User: Histidine is the distinctive residue of this site on a CHRD domain-containing protein from Pontibacter, recurring in its strands and in a loop. How does my nanobody meet it?

The target is MNVKKSLRTHNLLLAVLMLLGTVFMTSCEKDDIDLGDLLKDDNSWKGVQLKGANEVPAVDSDGYGLLNAHYNSKTKMLKYDFVWTLGNPSDTTVAMHFHGPATPTMSAGVKRPVTGFAANSSGGSHSGAVGPLSDDEEKQLLNGLWYFNIHSKTHPSGELRGNLLKK

The starting binder is EVQLVESGGGLVQAGGSLRLSCAASGSISNFLSIGWYRQAPGKQRVVVASITRGGLPNYSNSVKGRFTISRDNAKNTVYLQMNSLKPEDTAVYYCWLKDTGYLAYWGQGTQVTVSS

Backbone model:
Amino acid sequence: MNVKKSLRTHNLLLAVLMLLGTVFMTSCEKDDIDLGDLLKDDNSWKGVQLKGANEVPAVDSDGYGLLNAHYNSKTKMLKYDFVWTLGNPSDTTVAMHFHGPATPTMSAGVKRPVTGFAANSSGGSHSGAVGPLSDDEEKQLLNGLWYFNIHSKTHPSGELRGNLLKK
Amino acid sequence: EVQLVESGGGLVQAGGSLRLSCAASGSISNFLSIGWYRQAPGKQRVVVASITRGGLPNYSNSVKGRFTISRDNAKNTVYLQMNSLKPEDTAVYYCWLKDTGYLAYWGQGTQVTVSS
């Protein structure tokens, strides 16, 4: 669903320094992503950071996660794996979703819930797949308009977000 | 559509207090979180306080202990009590809400200026 409050109410234009590809600078030092493979595969996202700073509006959270995803255009399935830790170890994870269509400065409704993770925990790892995607959903995804986020009891509207940006 | 109207901003000396109010038109029982974010010139918008439908508050580290968020369900109003204000708190403060469909709403903002 679209955000009804438009950009008309005033985007303070400041510091719109969009640096796509920042995922490489925040990757784990020991498992560097092969840049050539990443740049050649429009269907994969590796080392996507899940952070409160990526939420809309931004959330002050010490939590962190890393997401890998791959879209198979034959099956129309989006596979994923990720690790996460909420900012407060006493908090609990209540939902995880892929959302869209949204740019990094927008919020959007759920496209796919992610199920089967260890509920009521403050962190962990999880993998799975969602789909099949429709033609419109595929266009959105491959054009960088989907994001993944993790919701907590204290931040039910979202705590840690990663954008699946176009390469 | 939910409309949010902020009030209570203004100019205050460092160490002073202000109370911001956010009146919501429409039911706020269908929200996940409601709260306040601020934006200072050249800075990213950041949530400073939020409260869940169940009444659970959360604060950024920069305001914890100085700001208090509260809610009056009967008046569809959310408040931000800001004590011990610092020049660094100077910003436009926006009330925001995310509904159960994860759509975000925000008001026009109210200016808070803290002079030394």

Reply: Every structure and outcome here is a computed prediction, untested by experiment. Numbering runs sequentially along each chain, not by an antibody scheme. The binder's CDR3 loop reaches the target's strand histidines, CDR1 and CDR2 meet the loop from Lys153 to Ser157, and the framework lies along the loop around target Pro57.

User: What does p.Lys98Gln do?

Reply: Binder Lys98, in CDR3, forms a salt bridge with target Glu55 and hydrogen bonds to the backbone of Val56 and Ser157. Predicted affinity decreases sharply. No reliable pose emerges, perhaps because shorter, neutral glutamine cannot replace those bonds in this setting.

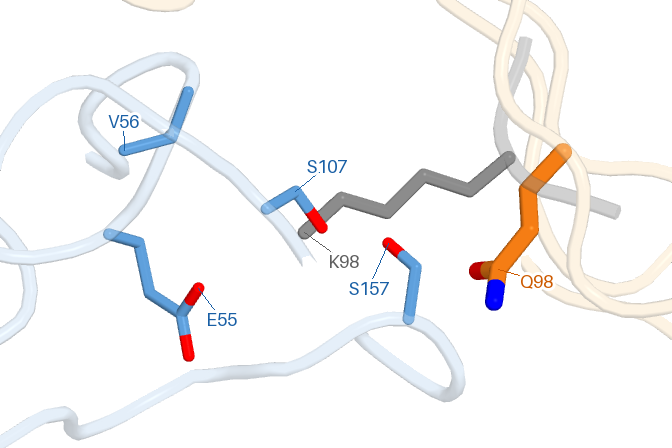
The edit p.Lys98Gln is overlaid on the earlier pose, old side chain gray and new orange, with target Glu55, Val56 and Ser157 blue. Only one of the repeated predictions is pictured each time, with dashes for its possible hydrogen bonds; only those that persist from model to model count as bonds in the text.

User: And p.Tyr105Glu?

Reply: Binder Tyr105, also in CDR3, has no consistent target contact. The predicted effect is strongly negative. The binder's placement becomes uncertain, which the contacts do not explain.

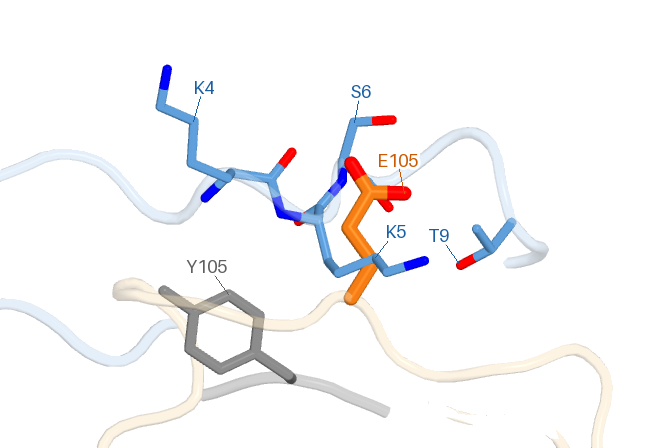
Here p.Tyr105Glu is laid onto the earlier pose near target Lys4, Lys5, Ser6 and Thr9.

User: What about p.Tyr102Thr?

Reply: In CDR3, Tyr102 rests against target His97, His99, Val110 and His151, while its backbone bonds to Ser107. The variant is predicted to bind far more weakly. It has no dependable pose; threonine is probably too small to cover the histidines as a ring does.

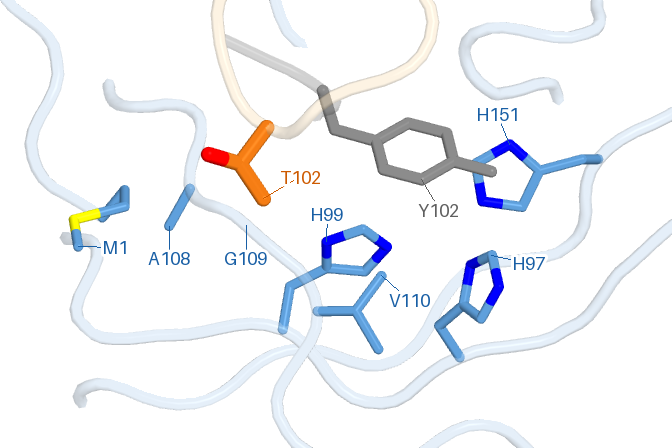
Target His97, His99, Val110 and His151 surround p.Tyr102Thr, overlaid on the earlier pose.

User: Suppose p.Leu32Ile, p.Thr52Val and p.Lys98Arg come together.

Reply: Leu32 in CDR1 touches target Pro156 and Ser157, Thr52 in CDR2 touches Pro156, and binder Lys98 pairs with target Glu55. These edits are predicted to weaken binding greatly. No clear complex forms. Shape may matter even among similar side chains, but no single edit can be blamed.

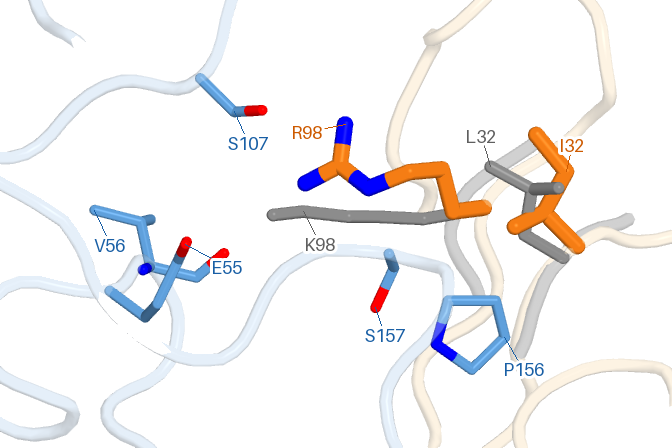
The earlier pose carries p.Lys98Arg and p.Leu32Ile beside target Glu55, Pro156 and Ser157.

User: How do p.Trp96Phe, p.Tyr102Asp and p.Leu103Ile fare?

Reply: Within CDR3, Trp96 lies against target Pro57, Tyr102 covers the histidines, and Leu103 grazes target Gly109. Predicted affinity decreases steeply, and the pose is unresolved. Lost aromatic surface and the cost of burying a charge are both plausible causes.

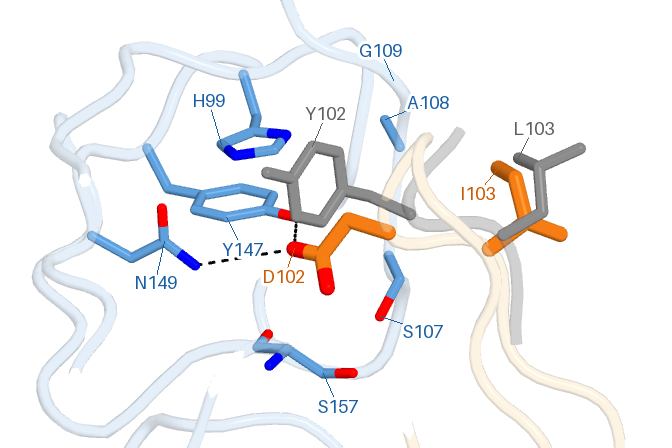
The edits p.Tyr102Asp and p.Leu103Ile appear with target His99, Ser107 and Gly109.

User: What happens with p.Tyr102Phe, p.Leu103Val and p.Ala104Leu?

Reply: Next to the binder's histidine-facing Tyr102, Leu103 and Ala104 only brush target Gly109 and Ser107, respectively. The predicted effect is negative, so the starting design remains the current lead. Phe102 keeps target His99, Val110 and His151 and adds Gly109, but misses His97. Binder Leu104 reaches target Pro57, while Val103 makes no lasting contact. The retained ring may explain why a pose survives.

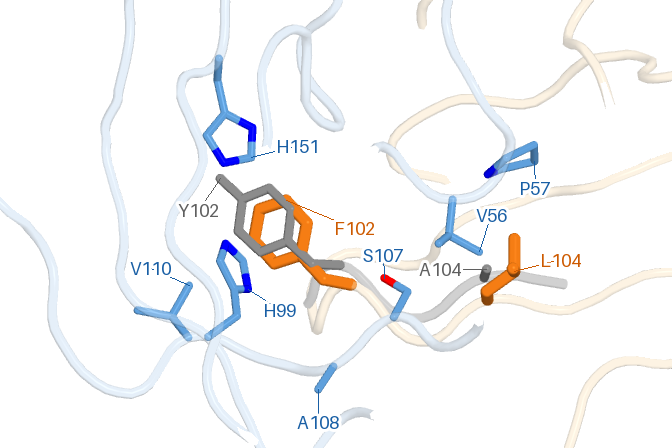
Target Pro57, His99, Val110 and His151 are drawn around p.Tyr102Phe and p.Ala104Leu.

User: And p.Ser33Arg with p.Tyr102Phe?

Reply: Ser33 in CDR1 skims target Pro156 and Ser157, and binder Tyr102 sits on the histidines. This pair is predicted to weaken binding severely, leaving no trustworthy pose. Since Phe102 keeps a pose in the previous step, crowding by arginine is a reasonable suspicion.

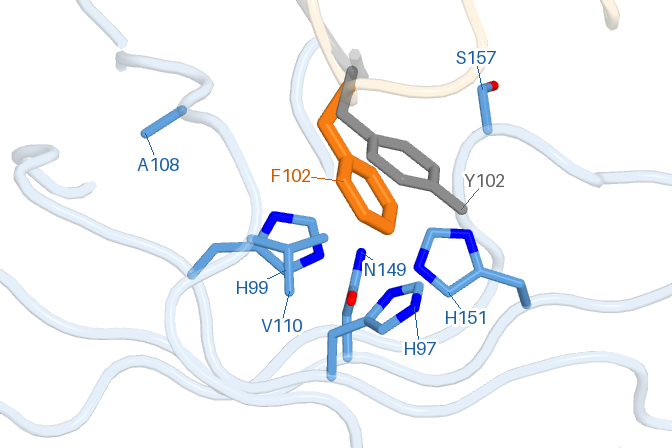
An overlay on the earlier pose shows p.Tyr102Phe with target His97, His99 and His151.

User: What does p.Asn58Ser do alone?

Reply: Asn58 in CDR2 lies against target His155 and hydrogen bonds to it. Predicted affinity increases, and this becomes the current lead. Ser58 only grazes target Thr154 and His155, and binder Gln44 stops packing against target Ala58. Lighter contact does not explain the gain, though a smaller side chain may fit more easily beside this loop.

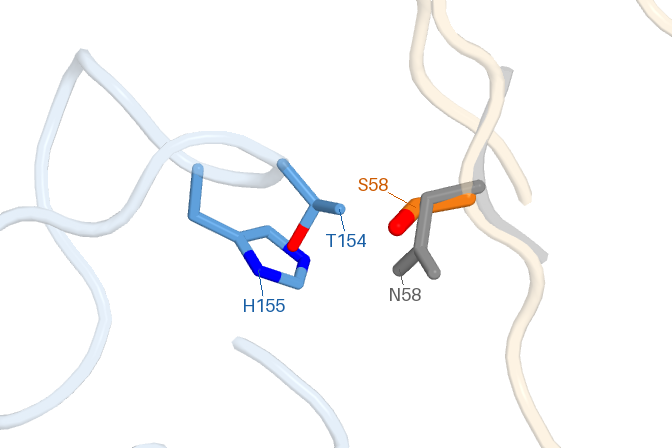
The edit p.Asn58Ser is shown beside target Thr154 and His155.

User: On that design, what about p.Lys98Gln with p.Ala104Asn?

Reply: Binder Lys98 bonds to target Glu55, Val56 and Ser157, while Ala104 scarcely reaches target Ser107. The variant is predicted to bind more tightly, and both edits carry forward. Gln98 loses the salt bridge but hydrogen bonds to target Ser157, and Asn104 bonds to target Ser107 and the Val56 backbone. Binder Ser33 and Tyr37 gain bonds to target Ser157 and the Ala58 backbone, respectively, as binder Val47 shifts from target Pro57 and Ala58 to Asp60.

Asn104 may make up for the Val56 bond that lysine supplies. However, Ser58 is also new since the first step, so the reason glutamine now fits is not isolated.

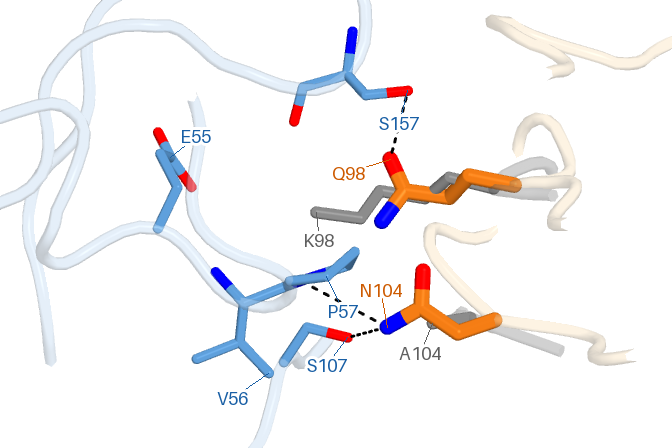
Target Glu55, Val56, Ser107 and Ser157 frame p.Lys98Gln and p.Ala104Asn.

User: What follows from p.Leu32His, p.Tyr102Ile and p.Asn104Tyr?

Reply: Binder Leu32 meets target Pro156, Tyr102 covers target His99, Val110 and His151, and Asn104 holds its new bonds. The predicted effect is heavily negative. No settled pose remains, possibly because packing and hydrogen bonding are disturbed together.

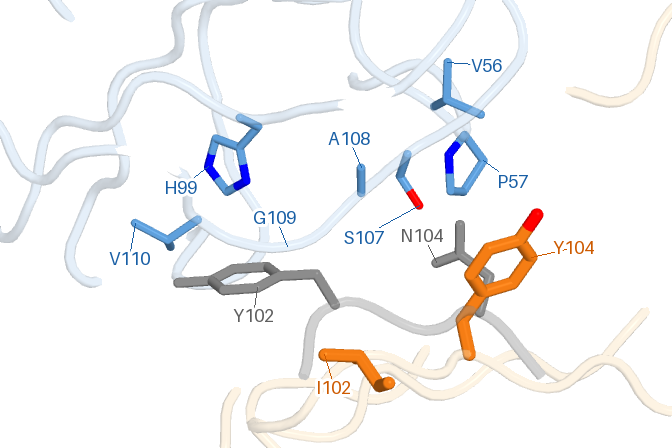
Laid onto the earlier pose, p.Tyr102Ile and p.Asn104Tyr appear with target Val56, His99 and Ser107.

User: And p.Ser58Asn plus p.Asn104Leu?

Reply: Binder Ser58 lightly touches target Thr154 and His155, and Asn104 links target Val56 and Ser107. Predicted affinity decreases greatly, with no reliable placement. Leucine's side chain cannot hydrogen bond, which may matter, though the reversion at 58 could contribute.

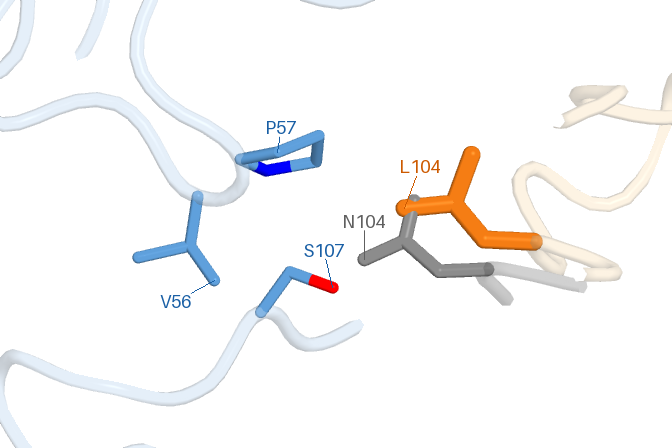
Target Val56, Pro57 and Ser107 flank p.Asn104Leu, overlaid on the earlier pose.

User: How about p.Thr52Val and p.Leu56Arg in CDR2?

Reply: Thr52 rests on target Thr154 and Pro156, and Leu56 on target Lys153. The design is predicted to bind much more weakly. It adopts a different pose in which neither new residue keeps steady contact. Arginine may repel Lys153, or valine may suit its spot poorly.

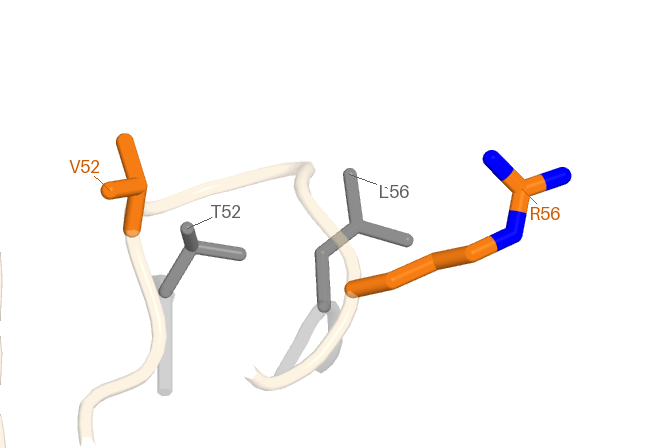
The old binder is laid onto the new pose to show p.Thr52Val and p.Leu56Arg, with no target residue close enough to draw.

User: What of p.Ser33Ala, p.Thr52Leu and p.Ser58Asn?

Reply: These binder positions face one target loop: Ser33 bonds to its Ser157, Thr52 meets its Thr154 and Pro156, and Ser58 brushes its His155. The edits are predicted to weaken binding markedly. The pose is uncertain, perhaps because a hydrogen bond disappears while larger side chains crowd the loop.

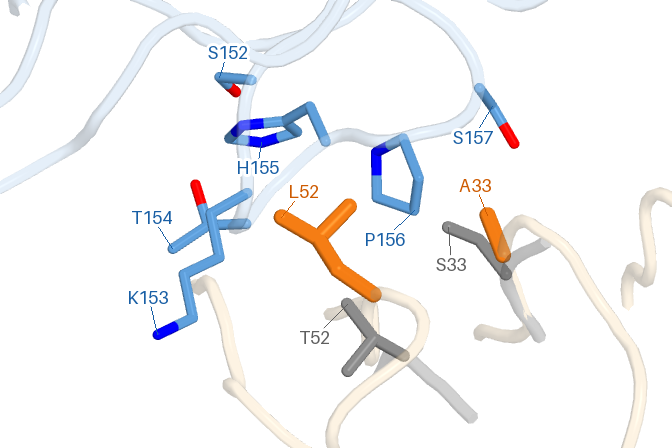
The earlier pose holds p.Thr52Leu and p.Ser33Ala near target Thr154, Pro156 and Ser157.

User: And p.Leu32Val with p.Tyr102Trp?

Reply: Binder Leu32 contacts target Pro156 and Ser157, and Tyr102 covers the histidine patch. There is a large decrease in predicted affinity. The binder repositions, with Trp102 against target Ala95, His97, Val110 and His151, and Val32 lacking stable contact. The bigger ring may fit only at the expense of other contacts.

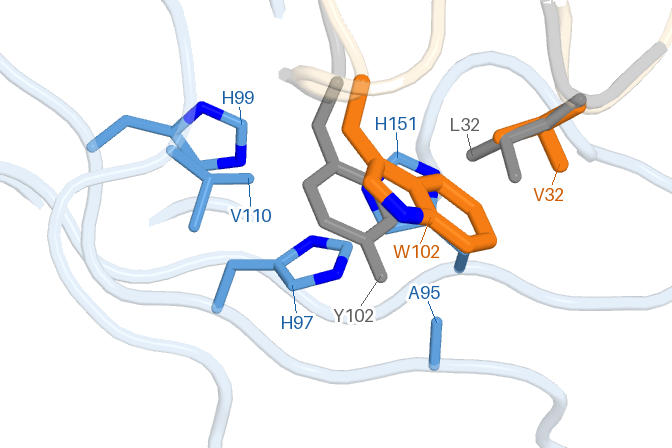
With the old binder laid onto the new pose, p.Tyr102Trp and p.Leu32Val appear with target Ala95, His97, Val110 and His151.

User: What do p.Leu32Lys, p.Ser58Leu and p.Tyr102Gln give?

Reply: Binder Leu32 and Ser58 border target Pro156 and His155, respectively, and Tyr102 lies on target His99 and His151. The predicted effect is very negative. No convincing pose appears, plausibly because flexible polar side chains replace both a hydrophobic contact and a flat ring.

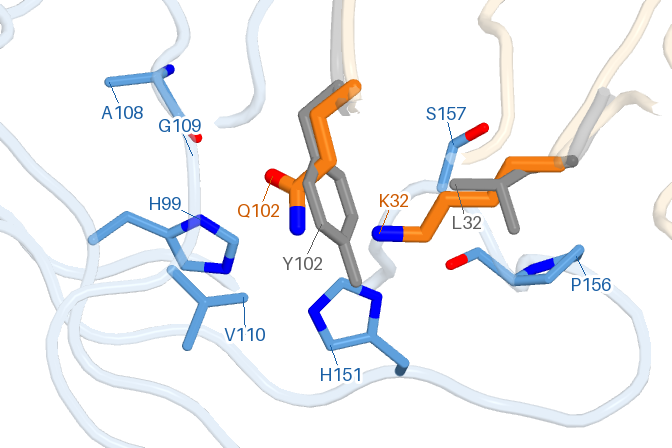
Target His99, His151 and Pro156 accompany p.Tyr102Gln and p.Leu32Lys on the earlier pose.

User: Consider p.Ser33Ala, p.Ser58Asn and p.Tyr102Phe.

Reply: Binder Ser33 bonds to target Ser157, Ser58 skims target His155, and Tyr102 meets the histidine patch. This variant is predicted to bind far more weakly and cannot be placed reliably. Losing hydroxyls and restoring the larger asparagine may each play a part.

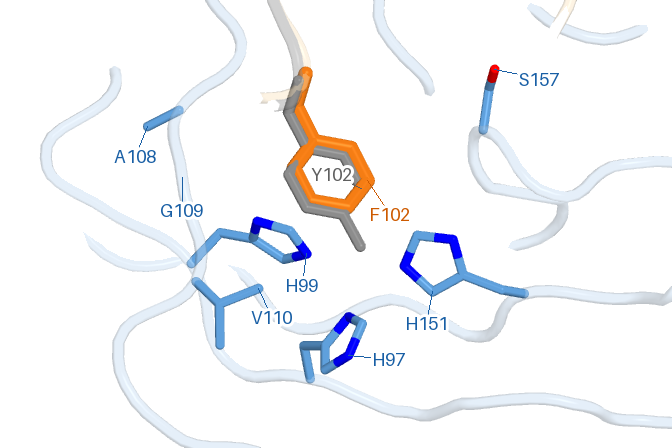
The edit p.Tyr102Phe is drawn among target His97, His99, Val110 and His151.

User: What about p.Leu32Gly and p.Ser58Gly?

Reply: Binder Leu32 leans on target Pro156 and Ser157, while Ser58 just reaches target Thr154 and His155. Predicted affinity decreases substantially, and the pose is undefined. Glycine offers no side chain for packing and probably loosens both binder loops.

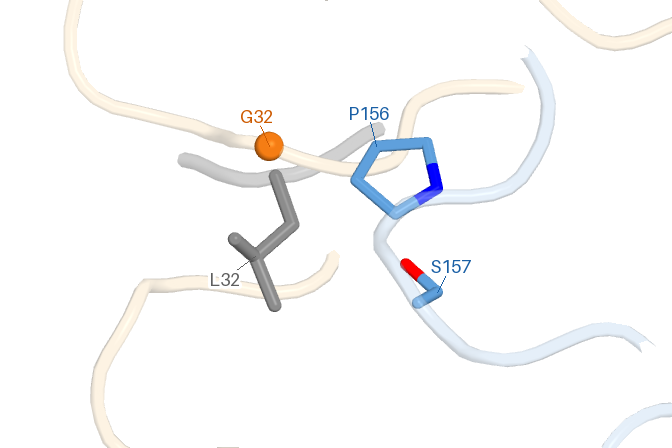
Overlaid on the earlier pose, p.Leu32Gly faces target Pro156 and Ser157.

User: And p.Ser33Thr, p.Thr52Ala and p.Arg53Ser?

Reply: Binder Ser33 bonds to target Ser157, Thr52 touches target Thr154 and Pro156, and Arg53 in CDR2 has no regular partner. The edits are predicted to strengthen binding, making this the current lead. Thr33 keeps the Ser157 bond, Ala52 still meets Pro156, and Ser53 makes no steady contact. Binder Leu56 gains target Thr154, while Asn104 loses its bond to target Val56. Alanine may let CDR2 settle closer, but the credit cannot be divided among the edits.

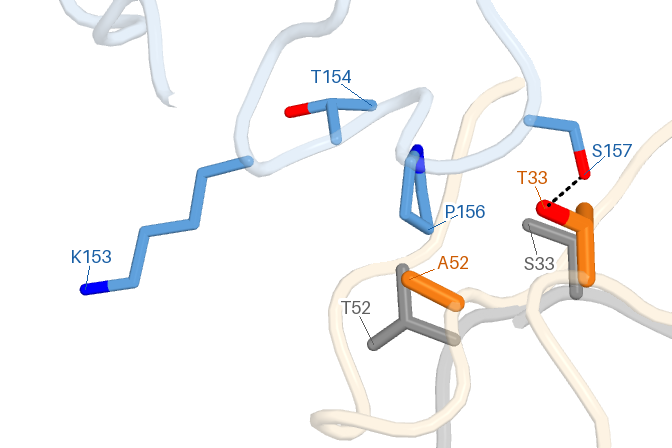
Target Lys153, Thr154, Pro156 and Ser157 are shown with p.Thr52Ala and p.Ser33Thr.

User: Which design is best overall?

Reply: The one carrying p.Ser33Thr, p.Thr52Ala, p.Arg53Ser, p.Asn58Ser, p.Lys98Gln and p.Ala104Asn. It is predicted to bind far more tightly than the start, with a confidently modelled interface.

Its sequence is EVQLVESGGGLVQAGGSLRLSCAASGSISNFLTIGWYRQAPGKQRVVVASIASGGLPSYSNSVKGRFTISRDNAKNTVYLQMNSLKPEDTAVYYCWLQDTGYLNYWGQGTQVTVSS

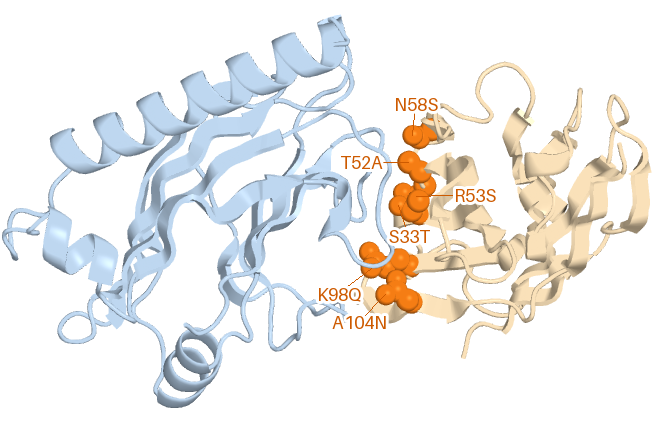
The whole final complex shows the target in pale blue and the binder in pale orange, with side chains that differ from the start as orange spheres.

User: So what does this target want from a binder?

Reply: The predictions favor tyrosine at binder position 102, spread over target His99, His151 and Ala108 to Val110, and leucine at 32 against target Pro156. Every variant replacing either fares worse, although only Tyr102 is ever changed alone. Binder Tyr37, Trp96 and Trp106 give target Pro57 an aromatic surround, Val47 and Asn61 meet target Asp60, and Leu56 lies along target Lys153 and Thr154.

Around that packing, they favor neutral hydrogen bonding side chains: serine or threonine at 33 and glutamine at 98 for target Ser157, asparagine at 104 for target Ser107, and serine at 58, which bonds to target His155 in the final model. Glutamine at 98 is favored only alongside Asn104 and Ser58. Small alanine suits 52.

They argue against removing the ring at 102 or putting glutamate at 105. Less certainly, because those edits come in groups, they also disfavor tryptophan at 102, bulk at 33, 52 or 58, and positive charge at 32 or 56.